# Recognizing a helix end and its neighboring loops on a DUF3168 protein

The end of a helix poses a mixed chemical problem. Its nonpolar side chains favor burial, while its last backbone carbonyls lack helical hydrogen-bond partners and are costly to strip of water. Here a nanobody meets such a site, with adjoining loops and a second helix, on a DUF3168 domain-containing protein from Actinomycetes.

Target sequence: MTGPLPVPVDVVELVLGVLRPLLAACPEPVLAGLKVSTETGHGPQGGPPSLPWLRLTEEGHTWRWPAVQRVVLRLTCWHRTDHDAKAAVGLALALLCTLRGTRGLLDAEPIAGPIAAPDPHTRKPLATATVAVHVRTPARP

Starting nanobody: QVQLVESGGGLVQPGRSLRLSCAASGYTGTPLAMAWYRQAPGKQRELVASILIGGITNYADSVKGRFTISRDNGKNTVYLQMNSLKPEDTAVYYCNVDNSDYWGQGTQVTVSS

Backbone model:
Amino acid sequence: MTGPLPVPVDVVELVLGVLRPLLAACPEPVLAGLKVSTETGHGPQGGPPSLPWLRLTEEGHTWRWPAVQRVVLRLTCWHRTDHDAKAAVGLALALLCTLRGTRGLLDAEPIAGPIAAPDPHTRKPLATATVAVHVRTPARP
Amino acid sequence: QVQLVESGGGLVQPGRSLRLSCAASGYTGTPLAMAWYRQAPGKQRELVASILIGGITNYADSVKGRFTISRDNGKNTVYLQMNSLKPEDTAVYYCNVDNSDYWGQGTQVTVSS
């Protein structure tokens, strides 16, 4: 092995670590009490444990070896109304897209949404959006 | 480990100004968000102002137009310019970085005739 070894970062966890402090610093009423995670399956009927709840999931991952990962993320928010779910997802998407070169996140570009639809299992309002993110792959020494 | 040191508080008359500063040491990289909170006796700590890495600012309604938050990313330092101070602004002021659980001792601001 000659020189640093690039190893893909867990992009969902990276983005989670960026979004949590950004959203927490926004005193928007629609974000009050918002939980942000990669999991939801511990709430009633397999939904989120509380409202509002924002989930990040990965829908696609391409590694441009050795330096760049492109990941498609889905942002899903359960809330008290369709309007509030869309507003919360929209704010999360907007904050993420303002970052350039922060914490290894090179950029973020919206793909689709925010779009609201009721959760078929819990009937709680939810909204979703997708975003492509480019992340610098770190090199291990 | 992260350490937060607030400074710039004091006793001032209503209508006067103070400038608070807070240095974050032991923090690697540029904070995503920096904020000022305050806590008056017998009340819960409340958000006063926040500033995100991209420059977006937020203010509590009670301080809008009077207080200005700013940051120096090169020094990991956040500032709060407090103009037109009122007795209601009397509190211990704390800074926070990235919505963390780390808090400094704060700086006392007392606005009194």

The structures are computed rather than measured, so every effect on binding is a prediction. Numbering runs sequentially along each chain and follows no antibody scheme. Substitutions are always in the binder, and each trial modifies the running best, initially the starting design.

At the outset, binder Leu32 in CDR1 and Leu52 in CDR2 rest on target Leu22. Binder Ser50 and Asn58, both in CDR2, hydrogen-bond to the backbone of target Ala25, while CDR1 and CDR3 converge on target Arg103.

## The CDR2 rim and the region around target Arg103

In trial 1, I56L likely disfavors complex formation. Binder Ile56 in CDR2 only grazes target Leu95, and the leucine variant cannot be placed reliably on the target. So marginal a contact does not explain the loss.

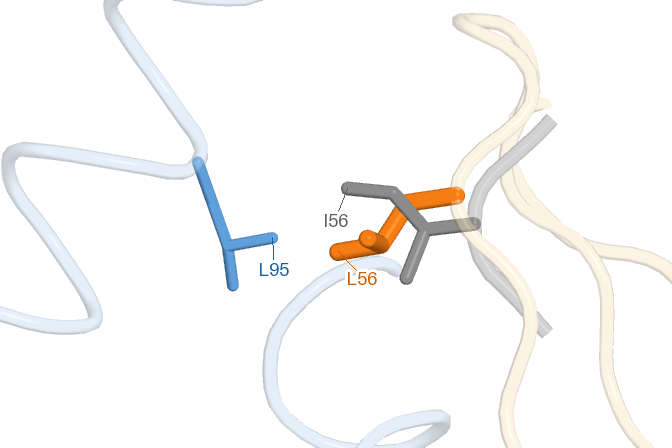
I56L beside target Leu95, with the old side chain gray, the new one orange and target residues blue. Dashes in these pictures mark polar contacts in a single prediction; only those that persist from model to model count as bonds in the text.

In trial 2, variant D98Y behaves in the model as a severely compromised binder. Binder Asp98 in CDR3 lies against target Pro21 and forms a salt bridge with target Arg103. The variant has no dependable pose, but neutral tyrosine cannot supply that charge pairing, which plausibly contributes.

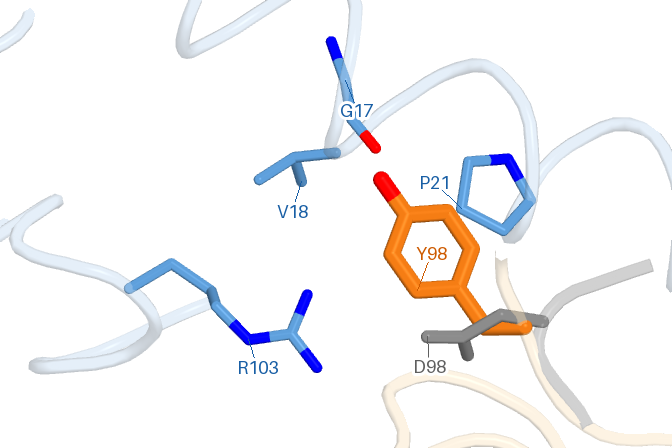
D98Y laid onto the earlier design's pose, with target Gly17, Val18, Pro21 and Arg103.

In trial 3, predicted binding by the L32I/D98E variant trails far behind that of the running best. Binder Leu32 covers target Val18, Leu22 and Arg103, and isoleucine moves its branch closer to the backbone. Glutamate keeps the charge of Asp98 on a longer arm. No trustworthy pose emerges, and this trial cannot apportion the blame.

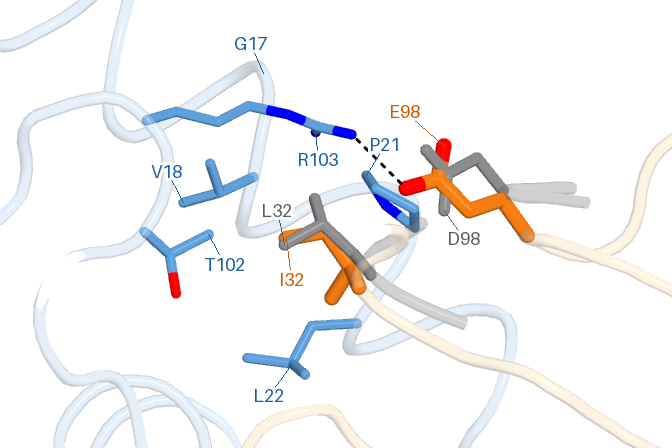
L32I and D98E near target Val18, Pro21, Leu22 and Arg103.

In trial 4, the I56G change is predicted to hurt binding greatly, and the variant's placement is uncertain. Losing a light touch on target Leu95 seems insufficient cause. Glycine may also loosen CDR2, although that is an inference.

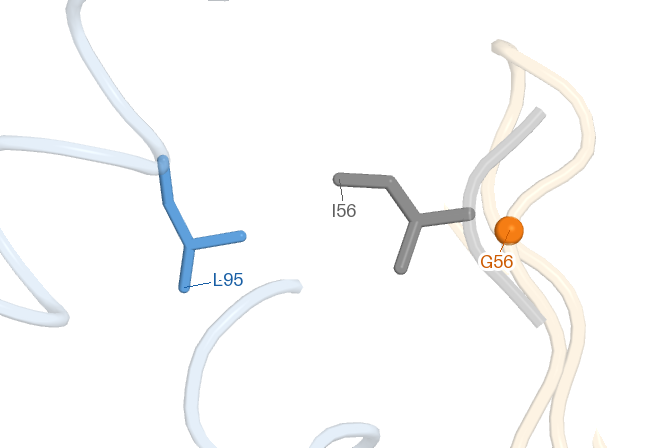
I56G beside target Leu95.

## CDR2 at the helix end

In trial 5, under L52Y, the interface with the target is expected to become much stronger. Binder Leu52 packs only against target Leu22. Tyrosine keeps that contact, extends to target Ala25 and Leu95, and hydrogen-bonds to the Leu22 backbone, although binder Leu32 loses touch with Leu22. The ring probably suits this site because it covers nonpolar surface while bringing a hydroxyl to the backbone. L52Y is carried forward in the new running best.

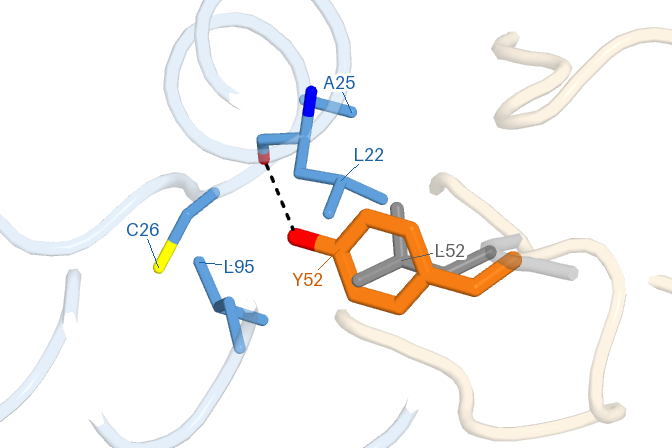
L52Y among target Leu22, Ala25, Cys26 and Leu95.

In trial 6, S50R likely disfavors complex formation strongly. Binder Ser50 sits against target Ala25 and hydrogen-bonds to its backbone, whereas the arginine variant finds no convincing pose. A long, charged side chain probably cannot fit where the chains approach so closely.

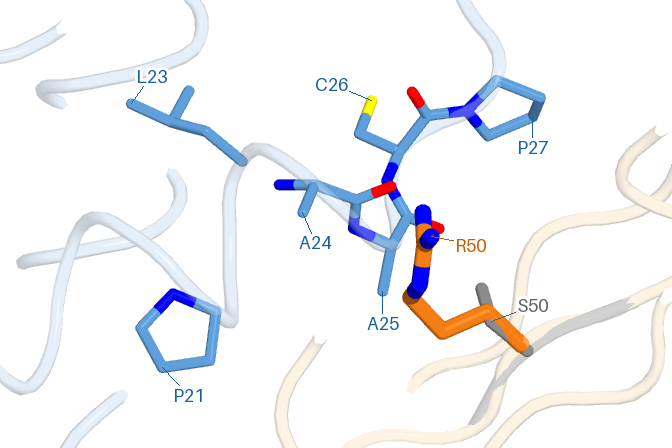
S50R laid onto the earlier design's pose, with target Pro21, Ala24, Ala25, Cys26 and Pro27.

In trial 7, variant G55D behaves as a much poorer binder in the prediction. Neither glycine nor aspartate at this CDR2 position touches the target consistently, so contacts offer no explanation. Glycine may permit a backbone turn that the loop needs.

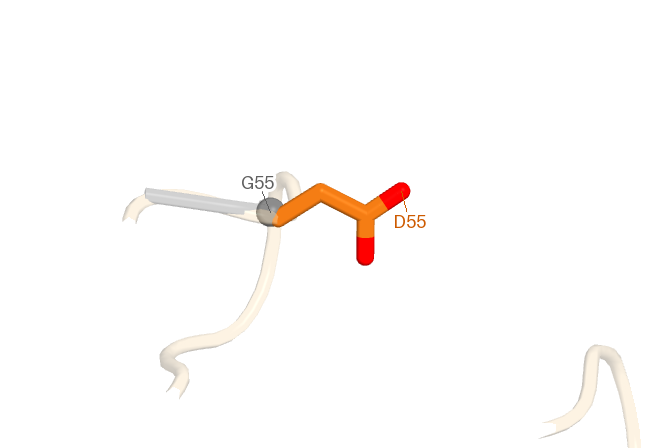
G55D, with the old binder laid onto the new pose and no target residue near enough to draw.

In trial 8, computed binding by the G29E/N58M variant surpasses that of the running best. Binder Gly29 in CDR1 has no lasting target contact, but glutamate lies along target Arg103 and forms a salt bridge with it. Binder Asn58 bonds to the Ala25 backbone and touches target Pro27; methionine gives up the bond and packs against target Cys26 and Pro27.

Nearby, binder Tyr52 gains a hydrogen bond to the Ala25 backbone, binder Leu32 reaches target Pro21, and framework Leu47 reaches target Cys26. Charge pairing and nonpolar packing are both plausible benefits, but neither substitution is tested alone. Both join Tyr52 in the running best.

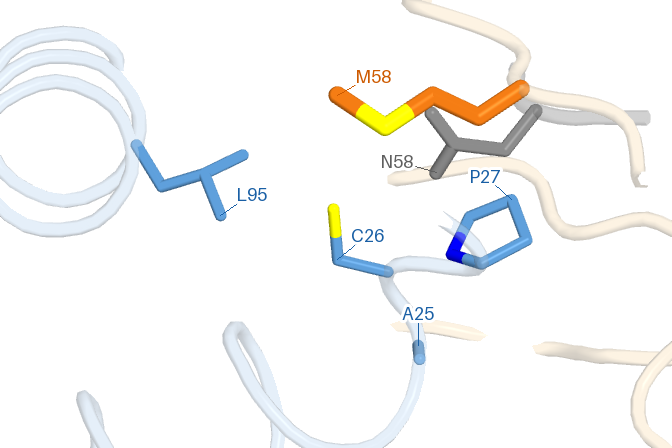
N58M with target Ala25, Cys26, Pro27 and Leu95.

In trial 9, the S50N change is predicted to hurt binding badly. Asparagine still touches target Ala25 but lacks serine's hydrogen bond. Binder Tyr52 also loses its bond to Ala25, while binder Leu47 and Asp98 part from target Cys26 and Pro21, respectively. Even modest extra bulk appears to disturb the neighbors.

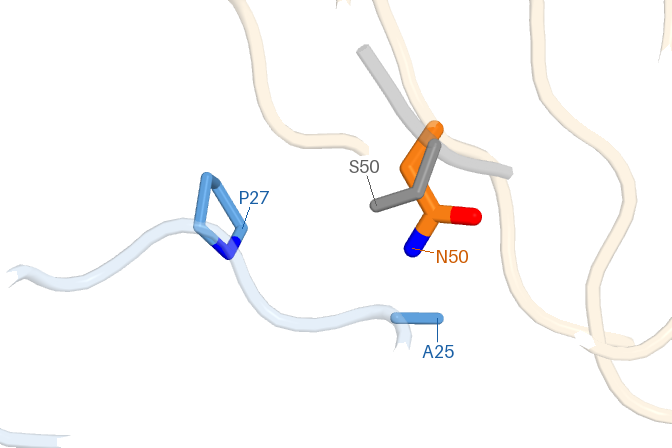
S50N beside target Ala25 and Pro27.

In trial 10, under Y52D, the modelled interface becomes far weaker. In the running best, binder Tyr52 hydrogen-bonds to the backbone of target Leu22, Ala25 and Cys26 and packs against Leu22, Ala25 and Leu95. Aspartate retains only the Leu22 packing, probably because it is too short and its charge suits neither carbonyls nor leucines. Binder Ile53 gains contact with target Thr102, but binder Ile56 leaves target Thr98 and the Asp98 salt bridge breaks.

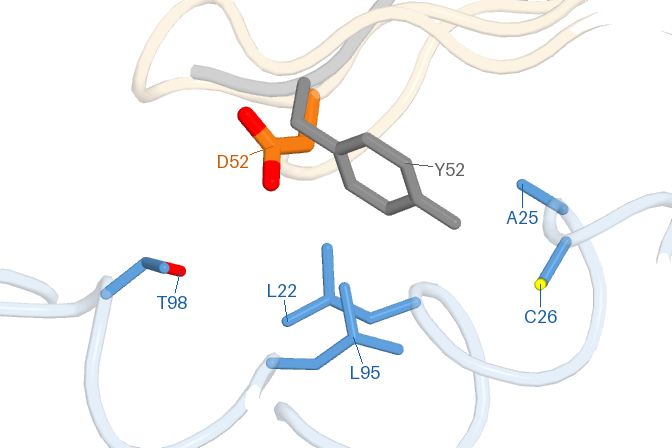
Y52D with target Leu22, Ala25, Cys26, Leu95 and Thr98.

In trial 11, Y52W likely disfavors complex formation by a wide margin. Tryptophan still covers target Leu22 and Leu95 but loses the Ala25 packing and all of tyrosine's backbone hydrogen bonds. Binder Leu32 also slips off target Pro21. With the leucine and aspartate results, this suggests that the site rewards a ring and a well-placed hydroxyl together.

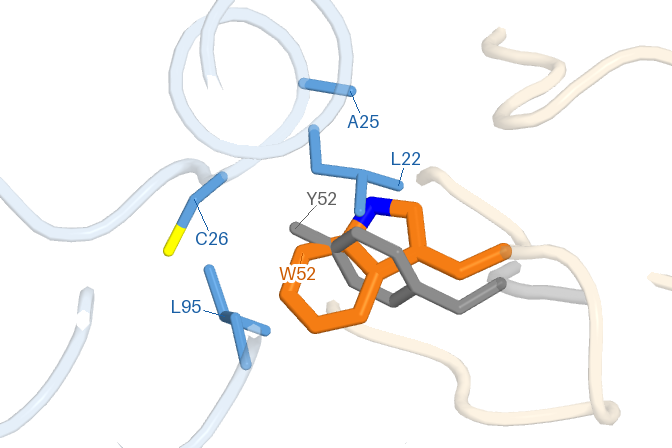
Y52W among target Leu22, Ala25, Cys26 and Leu95.

In trial 12, variant S50N/Y59H behaves computationally as a heavily compromised binder. Histidine loses the faint contact of CDR2 Tyr59 with target Pro27. Binder Asn50 does bond to the target Ala25 backbone this time, yet binder Tyr52 again loses its own bond there, and framework Leu47 leaves Ala25 and Cys26. S50N is damaging alone, so the effect of Y59H remains unclear. The recurring losses point to crowding at position 50.

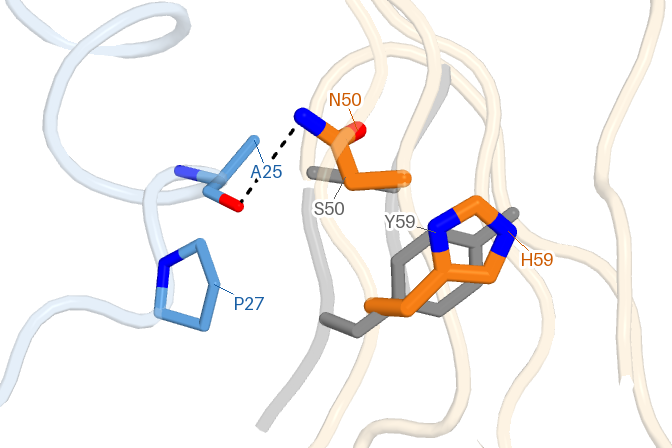
S50N and Y59H with target Ala25 and Pro27.

## The patch around target Pro21 and Arg103

In trial 13, predicted binding by the E29M/I53R variant falls far below that of the running best. Methionine gives up the packing and salt bridge of binder Glu29 with target Arg103, and arginine loses the light contacts of CDR2 Ile53 with target Leu99 and Thr102. Neither new residue engages the target steadily.

The nanobody shifts, bringing its Leu32, Ala33 and Ala35 onto target Ala25 or Pro27. Binder Thr30 loses its backbone hydrogen bond to Arg103, and Leu32 leaves target Val18 and Arg103. The lost charge pair may contribute, but the substitutions cannot be separated.

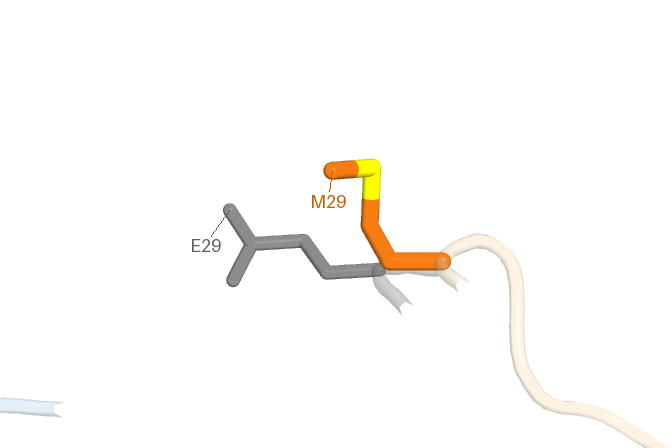
E29M, with the old binder laid onto the new pose and no target residue near enough to draw.

In trial 14, the D98Y change is expected to hurt binding, now in a design carrying Glu29, Tyr52 and Met58. Tyrosine keeps the contact with target Pro21 but forfeits the Arg103 salt bridge, and binder Asn99 in CDR3 leaves target Ala24. The penalty is smaller than in trial 2, perhaps because the added contacts help hold the pose.

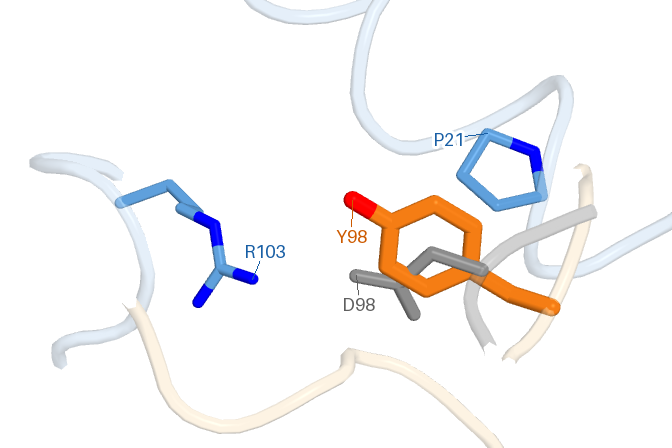
D98Y with target Pro21 and Arg103.

In trial 15, under L32F, the interface is predicted to become much weaker. Binder Leu32 fits against target Val18, Pro21 and Arg103; phenylalanine trades Val18 for target Leu22 and Leu99, and the pose moves. Binder Tyr52, Asp98 and Asn99 pick up contacts at the helix end, but Ser50 loses its hydrogen bond to target Ala25, and Leu47 leaves Ala25 and Cys26. The larger ring seems to gain local packing at the expense of the wider fit.

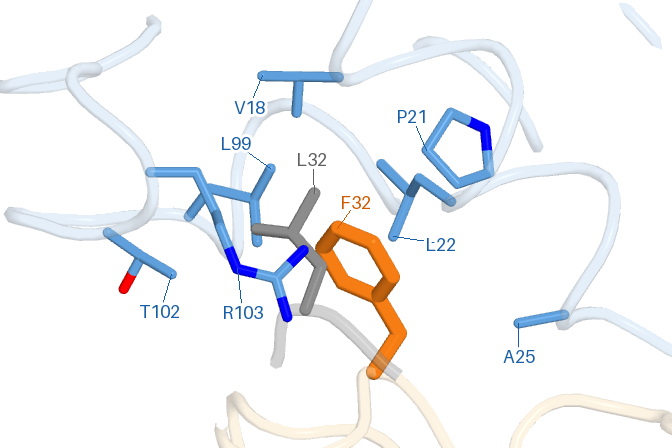
L32F among target Val18, Pro21, Leu22, Leu99 and Arg103.

In trial 16, D98E likely leaves complex formation essentially unaffected. Glutamate preserves both the packing on target Pro21 and the salt bridge to Arg103, although binder Ile56 loses contact with target Thr98. Charge appears to matter more than length here. This casts suspicion on L32I in trial 3, though the background differs. The running best keeps Asp98.

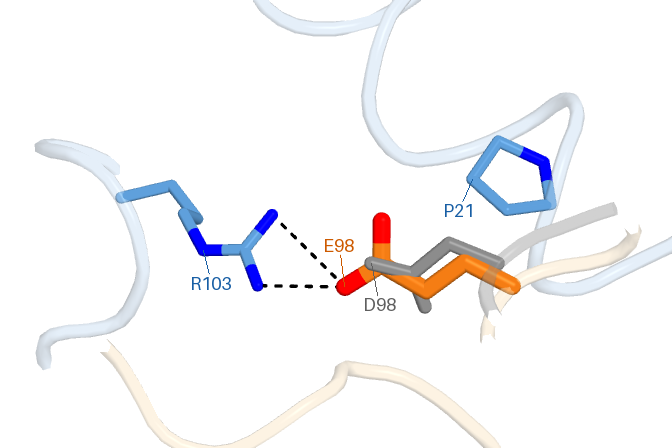
D98E with target Pro21 and Arg103.

## The interface margins

In trial 17, variant I53P/N99D behaves as a poorer binder in the model. Binder Pro53 only brushes target Thr98 and Leu99, much as isoleucine brushes Leu99 and Thr102. Binder Asp99 keeps asparagine's contact with target Ala24 and adds Pro21. Binder Leu32 exchanges Pro21 for Thr102, Met58 reaches target Glu28, and Ile56 leaves target Thr98. These mixed changes do not clearly explain the decline or implicate either substitution.

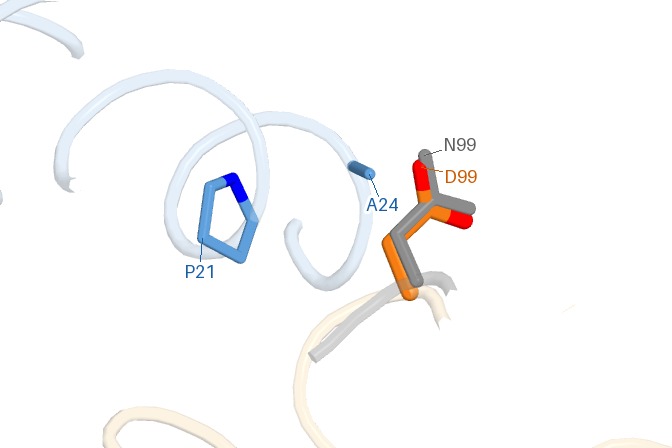
N99D beside target Pro21 and Ala24.

In trial 18, computed binding by the I56L variant resembles that of the running best. Binder Ile56 packs against target Thr98, whereas leucine just skims target Leu95. The Thr98 contact seems dispensable, and the contrast with trial 1 shows that a substitution's predicted effect can depend on its background. Ile56 stays.

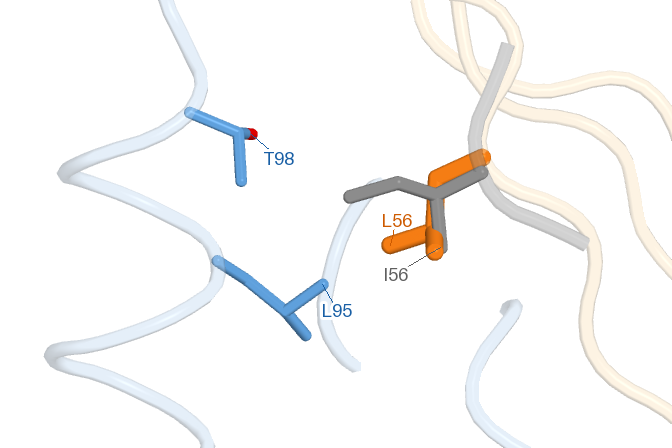
I56L with target Leu95 and Thr98.

## What the target asks of a binder

The best design overall comes from trial 8 and carries G29E, L52Y and N58M. It is predicted to bind far better than the start, with a confidently modelled interface.

Final nanobody: QVQLVESGGGLVQPGRSLRLSCAASGYTETPLAMAWYRQAPGKQRELVASIYIGGITMYADSVKGRFTISRDNGKNTVYLQMNSLKPEDTAVYYCNVDNSDYWGQGTQVTVSS

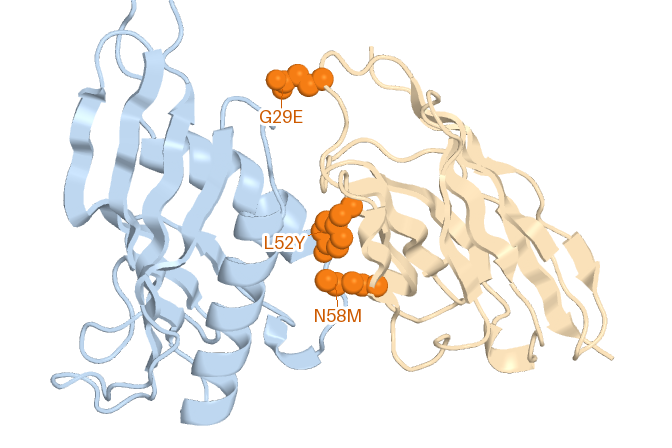
The whole final complex, with the target pale blue, the binder pale orange and side chains that differ from the start as orange spheres.

At the target's helix end, the predictions favor tyrosine at binder position 52, covering target Leu22, Ala25 and Leu95 while hydrogen-bonding to the backbone. Beside it, they favor a small serine at position 50, bonded to Ala25. Binder Leu47 and Met58 provide nonpolar cover for target Cys26 and Pro27.

Around target Arg103, they favor an acid at binder position 98, either aspartate or glutamate, and leucine at position 32, which also covers target Val18 and Pro21. The Thr30 backbone bond and Glu29 salt bridge complete this patch, although Glu29 and Met58 are supported only as a pair.

The predictions argue against enlarging binder Ser50, putting phenylalanine at 32, replacing Tyr52 with tryptophan or an acid, and removing the charge at 98. They also favor keeping Gly55 and a branched nonpolar residue at 56, even though these positions make little or no contact with the target.